Side-chain edits in a minibinder against azurin

Target, azurin from Bacteroidota: MKNLLFLLPAIIFTACNYSPDTKKVKKITGQMEDPVKQAPNNEEVEIIIHADDNMRFDKTEIGVAQGQHVKVILKHVGKATVDAMGHNLVILASGTDFNAFAHAAIDAEDNNYIPKAMEHAVIAKTGMIGGGETTVMEFVAPPTGSYDFLCSFPGHYLYMRGKLVVHR

Starting binder, 70 residues: MTPKERNIQAIEDYIFIVNKRISLIEPVLNKLLAMGGEADKEETKVAKHLIRMYKRKVAKAKIKLAEAKA

Backbone model:
């Protein structure tokens, strides 16, 4: 109901943040090379994401194969301090209410902006970093599907969001 | 640059960045307000909260800036 009438993301977010550049993740789409086997064609995939002082991720879609060992490297390429323009990357379980998570995160400073009541919905997360810093997370790709990700620093979800797409 | 000048620049940079965050959220709030209706209330409330929070951070930083310049 309220999402349809008030789809601010449809005008601002989908136009600004959606960038399906599959060339940068070409080697992690190994399903094209061996469609008949479920064994990993690429046992590990490494993904580099840049975040900046303009409240942007450089990628809004990440493609991986189910069961891959995924390493995500988040690099803050800006200059601002963590208190001014902190960034993390948080991947949510399928079916999580994105807005509910992002809103609750605003007041979760004491837990690195991960709301304790919804911590069970977090598949993987990085730490919170400032300009010039790098952080890493590693996880096993979940079942096939689409999984929301965001920066949970207060208000960043309005621009800093995307999809982890898990394929066979 | 002296240490005092470097500290002043750091506070000015902070204020600039937080003001940029406000400027990115204000269009979202303005659009919500223009749409009206009760279906906007939760997101409108959150956008207002964010802007108030950021403005308080700027106000505190401006006090620190004045002290650093003295």
């Amino acid at each position: 109901m309220k999402n349809l009438l008030f789809l601010l993301p449809a005008i601002i977010f989908t136009a600004c943040n959606y960038s399906p550049d599959t060339k940068k993740v070409k080697k992690i789409t190994g399903q094209m090379e061996d469609p008949v086997k479920q064994a990993p064609n690429n046992e590990e995939v490494e993904i580099i994401i840049h975040a900046d002082d303009n409240m942007r991720f450089d990628k809004t879609e990440i493609g991986v194969a189910q069961g891959q060992h995924v390493k995500v490297i988040l690099k803050h390429v800006g200059k601002a301090t963590v208190d001014a323009m902190g960034h993390n990357l948080v991947i949510l379980a399928s079916g999580t209410d994105f807005n509910a998570f992002a809103h609750a995160a605003i007041d979760a400073e004491d837990n690195n902006y991960i709301p304790k009541a919804m911590e069970h919905a977090v598949i993987a997360k990085t730490g919170m970093i400032g300009g010039g810093e790098t952080t890493v997370m590693e996880f096993v790709a979940p079942p096939t599907g689409s999984y929301d990700f965001l920066c949970s620093f207060p208000g960043h979800y309005l621009y800093m969001r995307g999809k982890l797409v898990v394929h066979r | 640059m002296t240490p005092k000048e470097r500290n002043i620049q750091a506070i000015e940079d902070y204020i600039f960045i937080v003001n940029k965050r406000i400027s990115l959220i204000e269009p979202v709030l303005n659009k919500l307000l223009a749409m009206g209706g009760e279906a906007d209330k939760e997101e409108t409330k959150v956008a207002k909260h964010l802007i108030r929070m950021y403005k308080r951070k700027v106000a505190k930083a401006k006090i620190k800036l004045a002290e650093a310049k003295a």

The binder lays two helices across a patch of target loops and short helices. Its first helix meets the target's Asp53 to Met55, Ala80 and Asp83 to Met85, along with the hydrophobic Phe153, Leu158 and Tyr159. Its second helix lies against the target's His103, Ile106, Pro154, Gly155 and Tyr157.

All structures and changes in binding here come from computation, not experiment. Each variant makes one edit to the parent sequence, meaning the best binder so far, and is compared with it.

What happens when the binder's aspartate 40 is changed to isoleucine?

Result: The variant is far superior by the score and becomes the parent sequence. Asp40, in a binder loop, has no lasting contact with the target, whereas Ile40 rests against the target's Leu8. A hydrocarbon side chain suits a leucine neighbour better than a carboxylate does, though the benefit could come as much from removing the charge as from this particular contact.

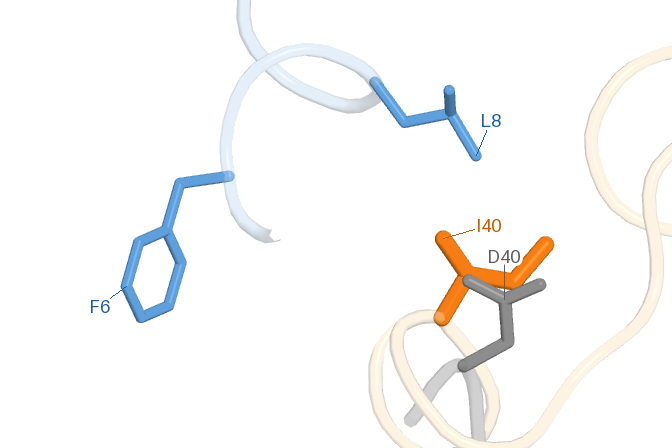
Aspartate 40 to isoleucine, with the old side chain in gray, the new one in orange and the target's Phe6 and Leu8 in blue. These views use one predicted model apiece and draw its polar contacts as dashes; the description keeps to bonds found in a majority of the models.

How does isoleucine 25 to tyrosine, in the first helix, fare?

Result: This edit is predicted to be severely damaging, and Ile25 stays. Isoleucine leans on the target's Leu158. Tyrosine keeps that contact and adds the target's Gly155, but the binder's Glu43 loses its hydrogen bonds to the target's His103 and Tyr157. The hydroxyl-tipped ring may be hard to accommodate here, disturbing the second helix's contacts.

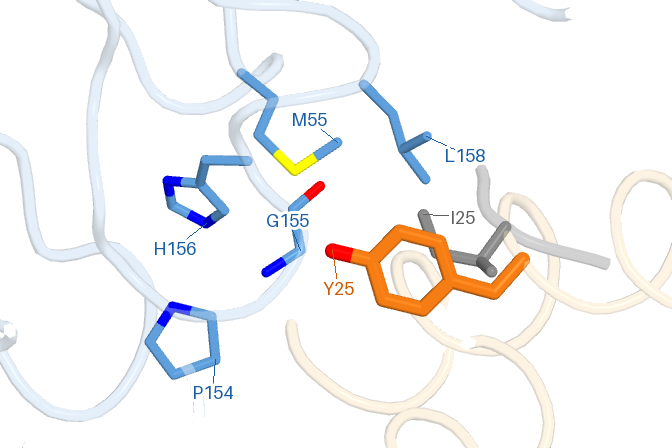
Isoleucine 25 to tyrosine, beside the target's Met55, Pro154, Gly155, His156 and Leu158.

What does lysine 20 to histidine do in the same helix?

Result: It is predicted to be advantageous and is carried forward. Lys20 forms hydrogen bonds with the target's Asn54 and the backbone of its Asp53. His20 keeps only the Asn54 bond, and the binder's Leu24 now also touches that asparagine. Since a hydrogen bond is lost, the gain may come from replacing a long, flexible, charged side chain with a more compact one.

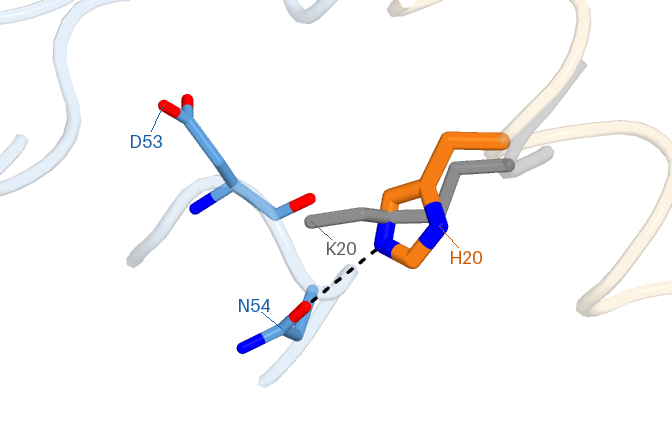
Lysine 20 to histidine, with the target's Asp53 and Asn54.

One helical turn along, what follows from leucine 24 to valine?

Result: By the score this variant is far inferior, so the parent sequence keeps leucine. Leu24 sits against the target's Asn54 and Met55, and its backbone is hydrogen-bonded to the target's Tyr159. Val24 trades all of this for contact with the target's Met85, and the binder shifts. Its Ile17, His20 and Arg21 find new contacts at the target's Asp83 and Ala84, while its Tyr14 leaves that pair and its Ile17 leaves the target's Ala80. Valine, shorter and branched next to the backbone, probably cannot fill leucine's place.

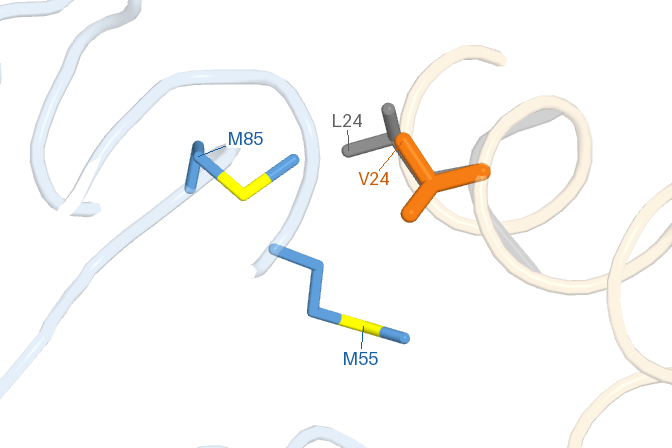
Leucine 24 to valine near the target's Met55 and Met85, with the old binder overlaid on the new pose.

What is the effect of arginine 21 to threonine, also in the first helix?

Result: The variant is superior by the score, and Thr21 joins the parent sequence. Arg21 makes a hydrogen bond to the backbone of the target's Ala84 and lies against its Met85 and Phe153. Thr21 only grazes the target's Met55, Ala84 and Met85, so the contacts do not explain the gain. One possibility is that confining a large, charged group among hydrophobic residues costs more than its contacts repay.

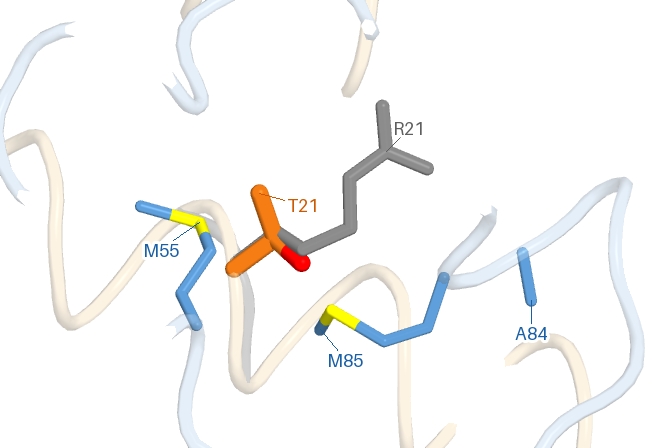
Arginine 21 to threonine near the target's Met55, Ala84 and Met85, with the old binder overlaid on the new pose.

How does the binder respond to histidine 20 to leucine?

Result: The edit is predicted to be tolerated, but is not adopted. The hydrogen bond to the target's Asn54 disappears, and Leu20 merely brushes that residue and the neighbouring Asp53. This suggests that histidine's advantage over lysine owes more to shedding charge or flexibility than to the bond.

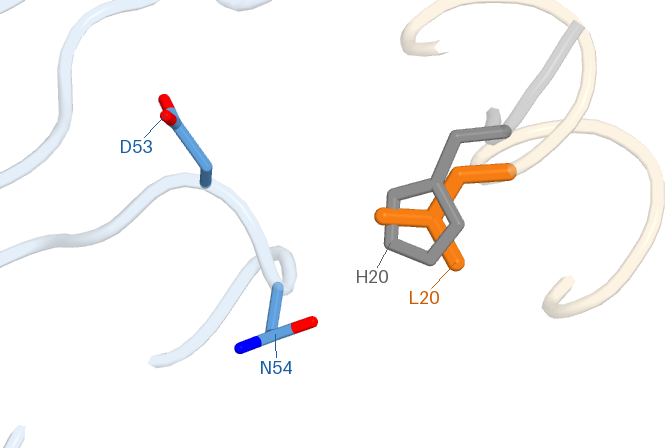
Histidine 20 to leucine, beside the target's Asp53 and Asn54.

Does valine 28 to isoleucine, further along the first helix, make a difference?

Result: The two are level by the score, and Val28 remains. Both side chains nestle against the target's Leu158 and Tyr159. This hydrophobic surface appears to have room for an extra carbon without rewarding it.

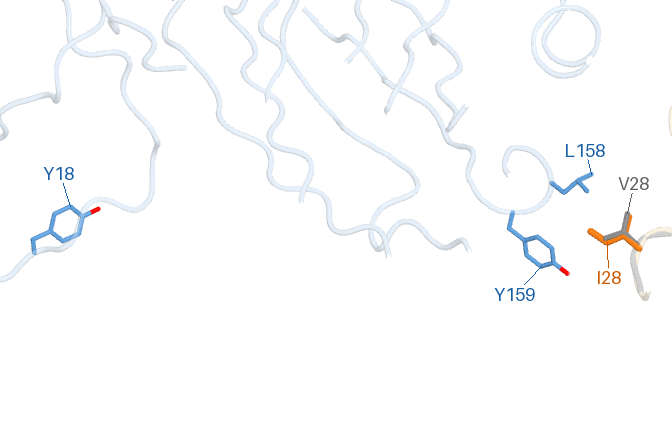
Valine 28 to isoleucine, with the target's Tyr18, Leu158 and Tyr159.

What comes of leucine 32 to tyrosine, near the end of that helix?

Result: The change is predicted to be neutral and is left out. Leu32 has no consistent partner on the target, and the longer tyrosine just skims the target's Leu158, probably too lightly to matter.

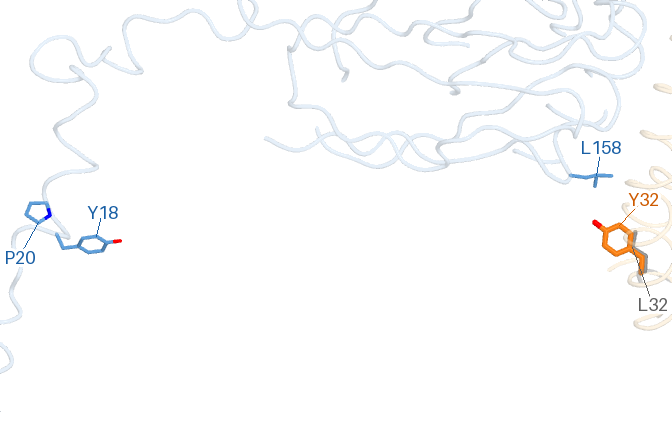
Leucine 32 to tyrosine, near the target's Tyr18, Pro20 and Leu158.

How does leucine 24 to asparagine compare with the parent sequence?

Result: It is about equal by the score, so Leu24 is retained. Asn24 preserves the contacts with the target's Met55 and Tyr159, including the backbone hydrogen bond. It gives up the target's Asn54 but gains a hydrogen bond to its Arg56. Asparagine branches at the same carbon as leucine and has a similar reach, which valine lacks, so shape may count for more here than hydrophobicity.

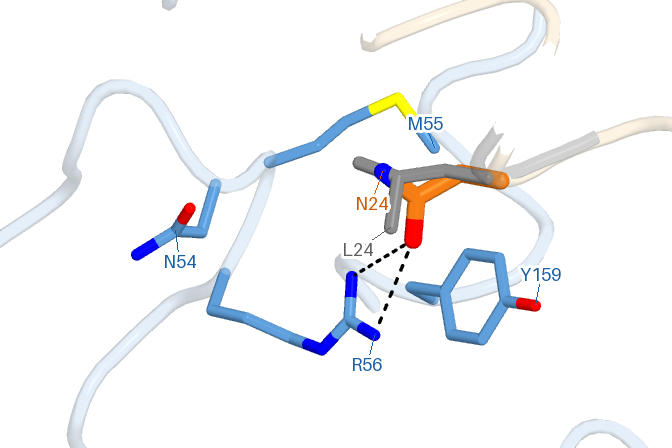
Leucine 24 to asparagine, among the target's Asn54, Met55, Arg56 and Tyr159.

What happens with isoleucine 25 to phenylalanine?

Result: Phenylalanine is predicted to be tolerated, without displacing Ile25. The ring keeps the contact with the target's Leu158 and extends to its Met55 and Gly155, while the binder's Thr21 settles against that same methionine. Ring size alone therefore seems not to explain the tyrosine result. The hydroxyl is the likelier cause, although the parent sequence has also changed between the two variants.

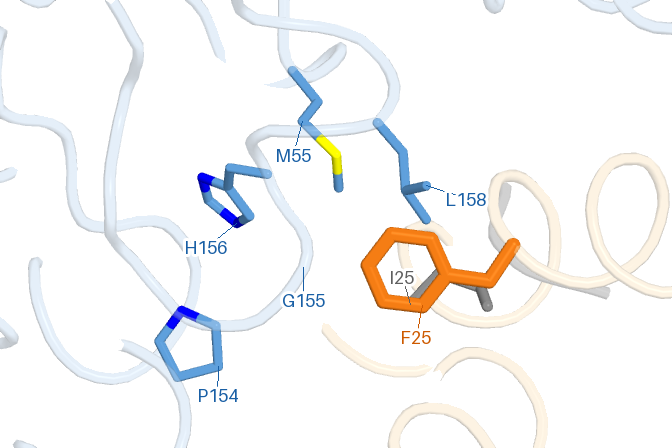
Isoleucine 25 to phenylalanine, beside the target's Met55, Pro154, Gly155, His156 and Leu158.

In the binder's loop, what does alanine 39 to glycine do?

Result: The variant is neither superior nor inferior by the score, and Ala39 stays. Neither residue holds a contact with the target, and any flexibility that glycine adds seems unimportant.

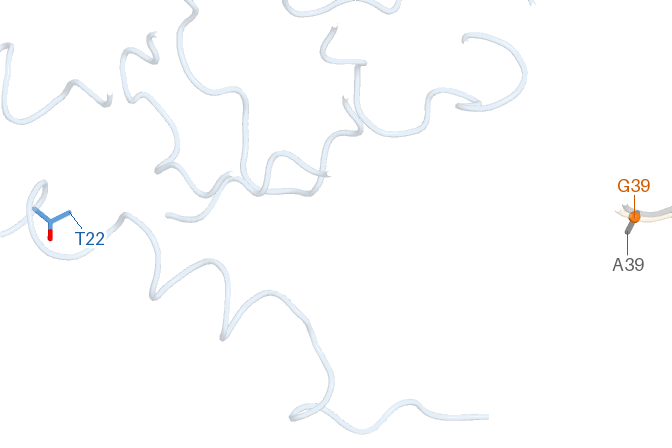
Alanine 39 to glycine, with the target's Thr22.

Back on the first helix, how does valine 18 to methionine fare?

Result: This edit is predicted to be neutral and is not kept. Val18 scarcely reaches the target's Ala84, whereas the longer Met18 lies against it. An alanine offers little surface, perhaps too little to pay for ordering a flexible methionine.

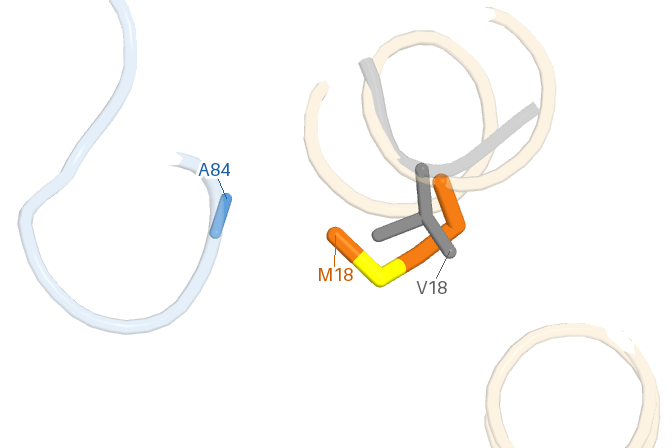
Valine 18 to methionine, next to the target's Ala84.

What follows from reversing a charge, with lysine 31 to glutamate?

Result: By the score little changes, and Lys31 remains. The binder shifts on the target, but this first-helix position has no stable contact in either the parent sequence or the variant, which may be why either charge will do.

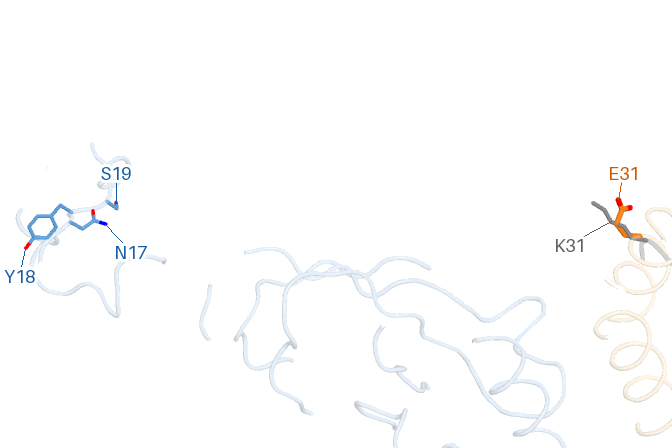
Lysine 31 to glutamate, near the target's Asn17, Tyr18 and Ser19.

What about asparagine 7 to arginine, early in the first helix?

Result: Arginine is predicted to be tolerated, and the parent sequence stands. Although the binder's placement moves, neither side chain engages the target, so the added charge probably faces solvent.

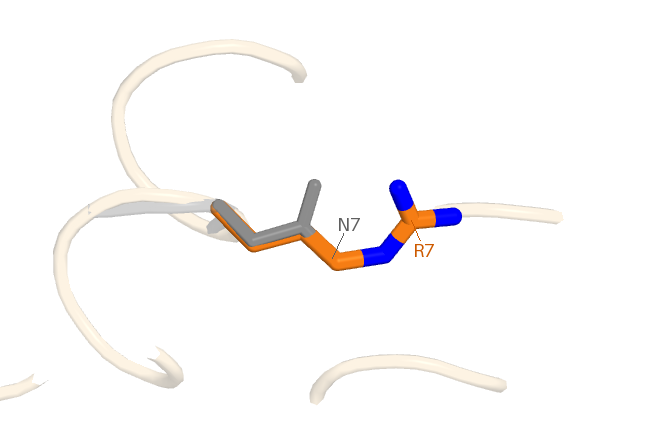
Asparagine 7 to arginine, with the old binder overlaid on the new pose and no target residue near enough to draw.

On the second helix, what is the effect of glutamate 42 to valine?

Result: The variant is comparable by the score and is set aside. Glu42 and Val42 each make only glancing contact with the target's His103, so the hydrophobic replacement apparently finds little to cover.

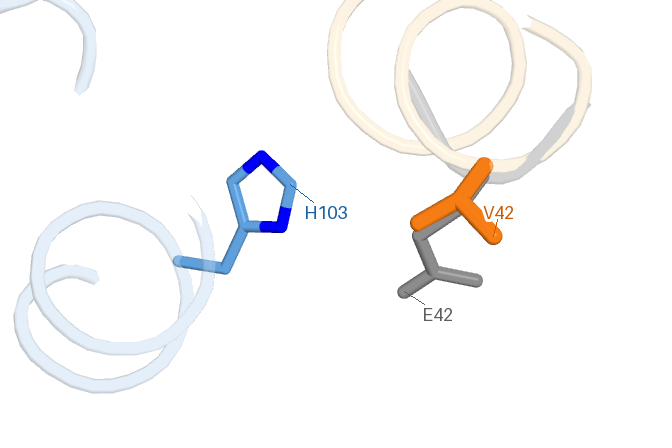
Glutamate 42 to valine, beside the target's His103.

How does the first helix take isoleucine 17 to tyrosine?

Result: The edit is predicted to be tolerated, with Ile17 staying in place. Isoleucine touches the target's Asp53, Ala80, Ala84 and Met85, while tyrosine keeps only Asp53 and Ala80. Meanwhile the binder's Val18 closes on the target's Ala84, and its His20 gains a hydrogen bond to the backbone of the target's Asp53. These gains may offset the losses.

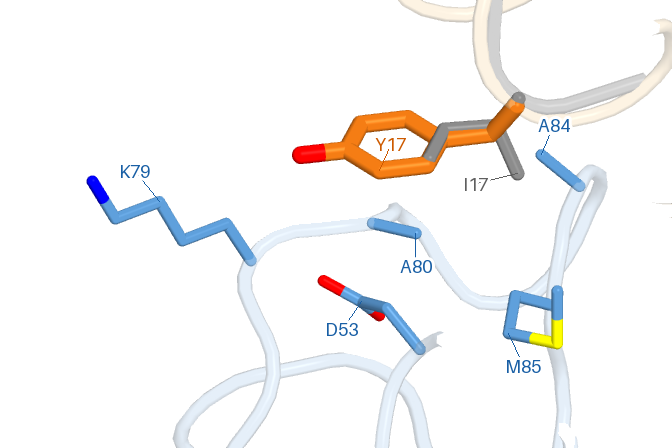
Isoleucine 17 to tyrosine, among the target's Asp53, Lys79, Ala80, Ala84 and Met85.

What does lysine 31 to alanine change?

Result: The variant matches the parent sequence closely by the score and is not carried forward. Where Lys31 has no regular partner, Ala31 lightly touches the target's Leu4 and Leu8, and the binder's Val28 also meets that Leu8. Contact with this N-terminal stretch of the target seems to add little.

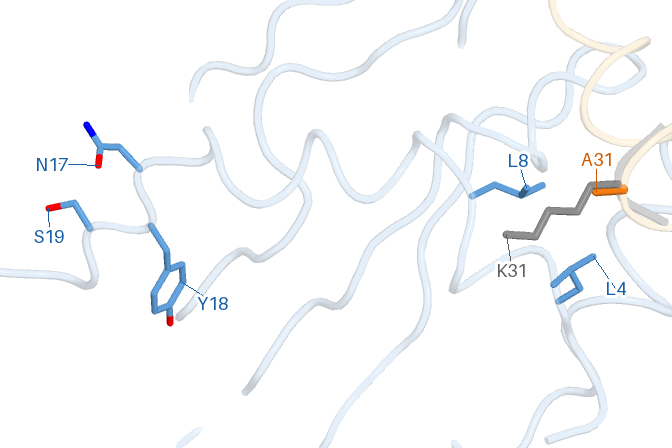
Lysine 31 to alanine, with the target's Leu4, Leu8, Asn17, Tyr18 and Ser19.

What comes of tyrosine 54 to isoleucine, in the second helix?

Result: It is predicted to be damaging, so Tyr54 is kept. Tyrosine makes a hydrogen bond to the backbone of the target's Pro154, which isoleucine, shorter and without a hydroxyl, hardly reaches. The binder shifts: its Leu29 replaces its Val28 against the target's Leu158, and its Val18 and Ile25 pick up the target's Ala84 and Met55, respectively. The tyrosine probably helps to position the binder in a way that these new contacts cannot replace.

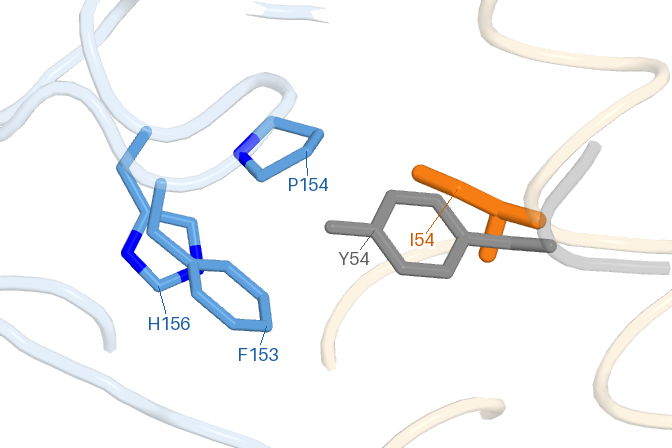
Tyrosine 54 to isoleucine, near the target's Phe153, Pro154 and His156.

How does isoleucine 40 to leucine fare in the loop?

Result: The two are about even by the score, and Ile40 stays. Neither has a persistent target contact, so the earlier contact with the target's Leu8 has not lasted in the parent sequence. The large predicted gain at this position may thus owe more to losing aspartate than to a specific hydrophobic fit.

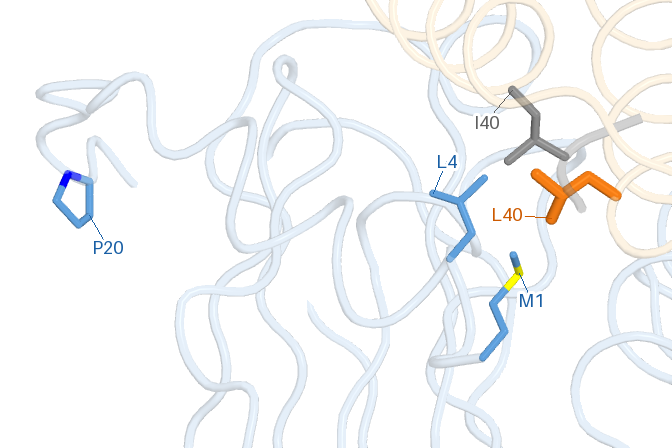
Isoleucine 40 to leucine, with the target's Met1, Leu4 and Pro20.

The best design overall carries aspartate 40 to isoleucine, lysine 20 to histidine and arginine 21 to threonine. It is far superior to the starting binder by the score, and its interface is predicted with confidence.

Final binder: MTPKERNIQAIEDYIFIVNHTISLIEPVLNKLLAMGGEAIKEETKVAKHLIRMYKRKVAKAKIKLAEAKA

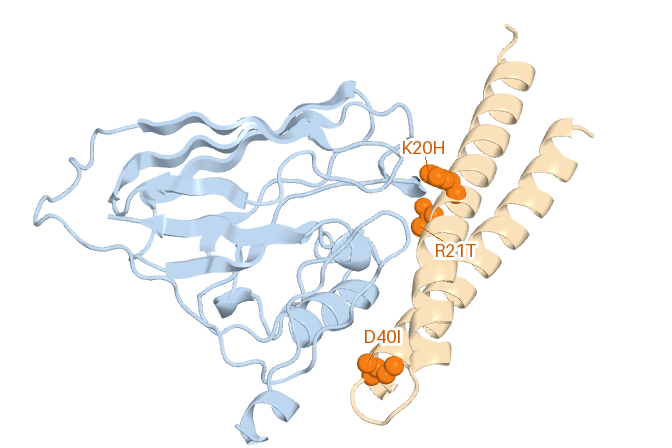
The final complex, with azurin in pale blue, the binder in pale orange and the side chains that differ from the start as orange spheres.

Against this target, the predictions favor a largely hydrophobic face on the binder's first helix. Tyr14 and Ile17 cover the region around the target's Ala84, while Leu24, Ile25 and Val28 between them cover the target's Met55, Leu158 and Tyr159. Binder position 24 is best served by the shape of leucine or asparagine, position 25 by nonpolar isoleucine or phenylalanine, and position 28 by valine or isoleucine. Position 17 accepts tyrosine as well as isoleucine.

On the second helix, the predictions favor keeping Tyr54 and its hydrogen bond to the backbone of the target's Pro154. The binder's Val46, Leu50 and Met53 supply nonpolar contact across the target's His103, Ile106, Pro154 and Gly155, and its Glu43 is hydrogen-bonded to the target's Asn99 in the final model, though no variant tests these positions.

The predictions also favor replacing charged side chains at particular binder positions, with histidine or leucine at 20, threonine at 21, and isoleucine or leucine at 40. The edits tried at the peripheral positions 7, 18, 31, 32, 39 and 42 make little predicted difference. The choices to avoid are valine at 24, tyrosine at 25 and isoleucine at 54, each of which disturbs modelled contacts beyond the edited residue.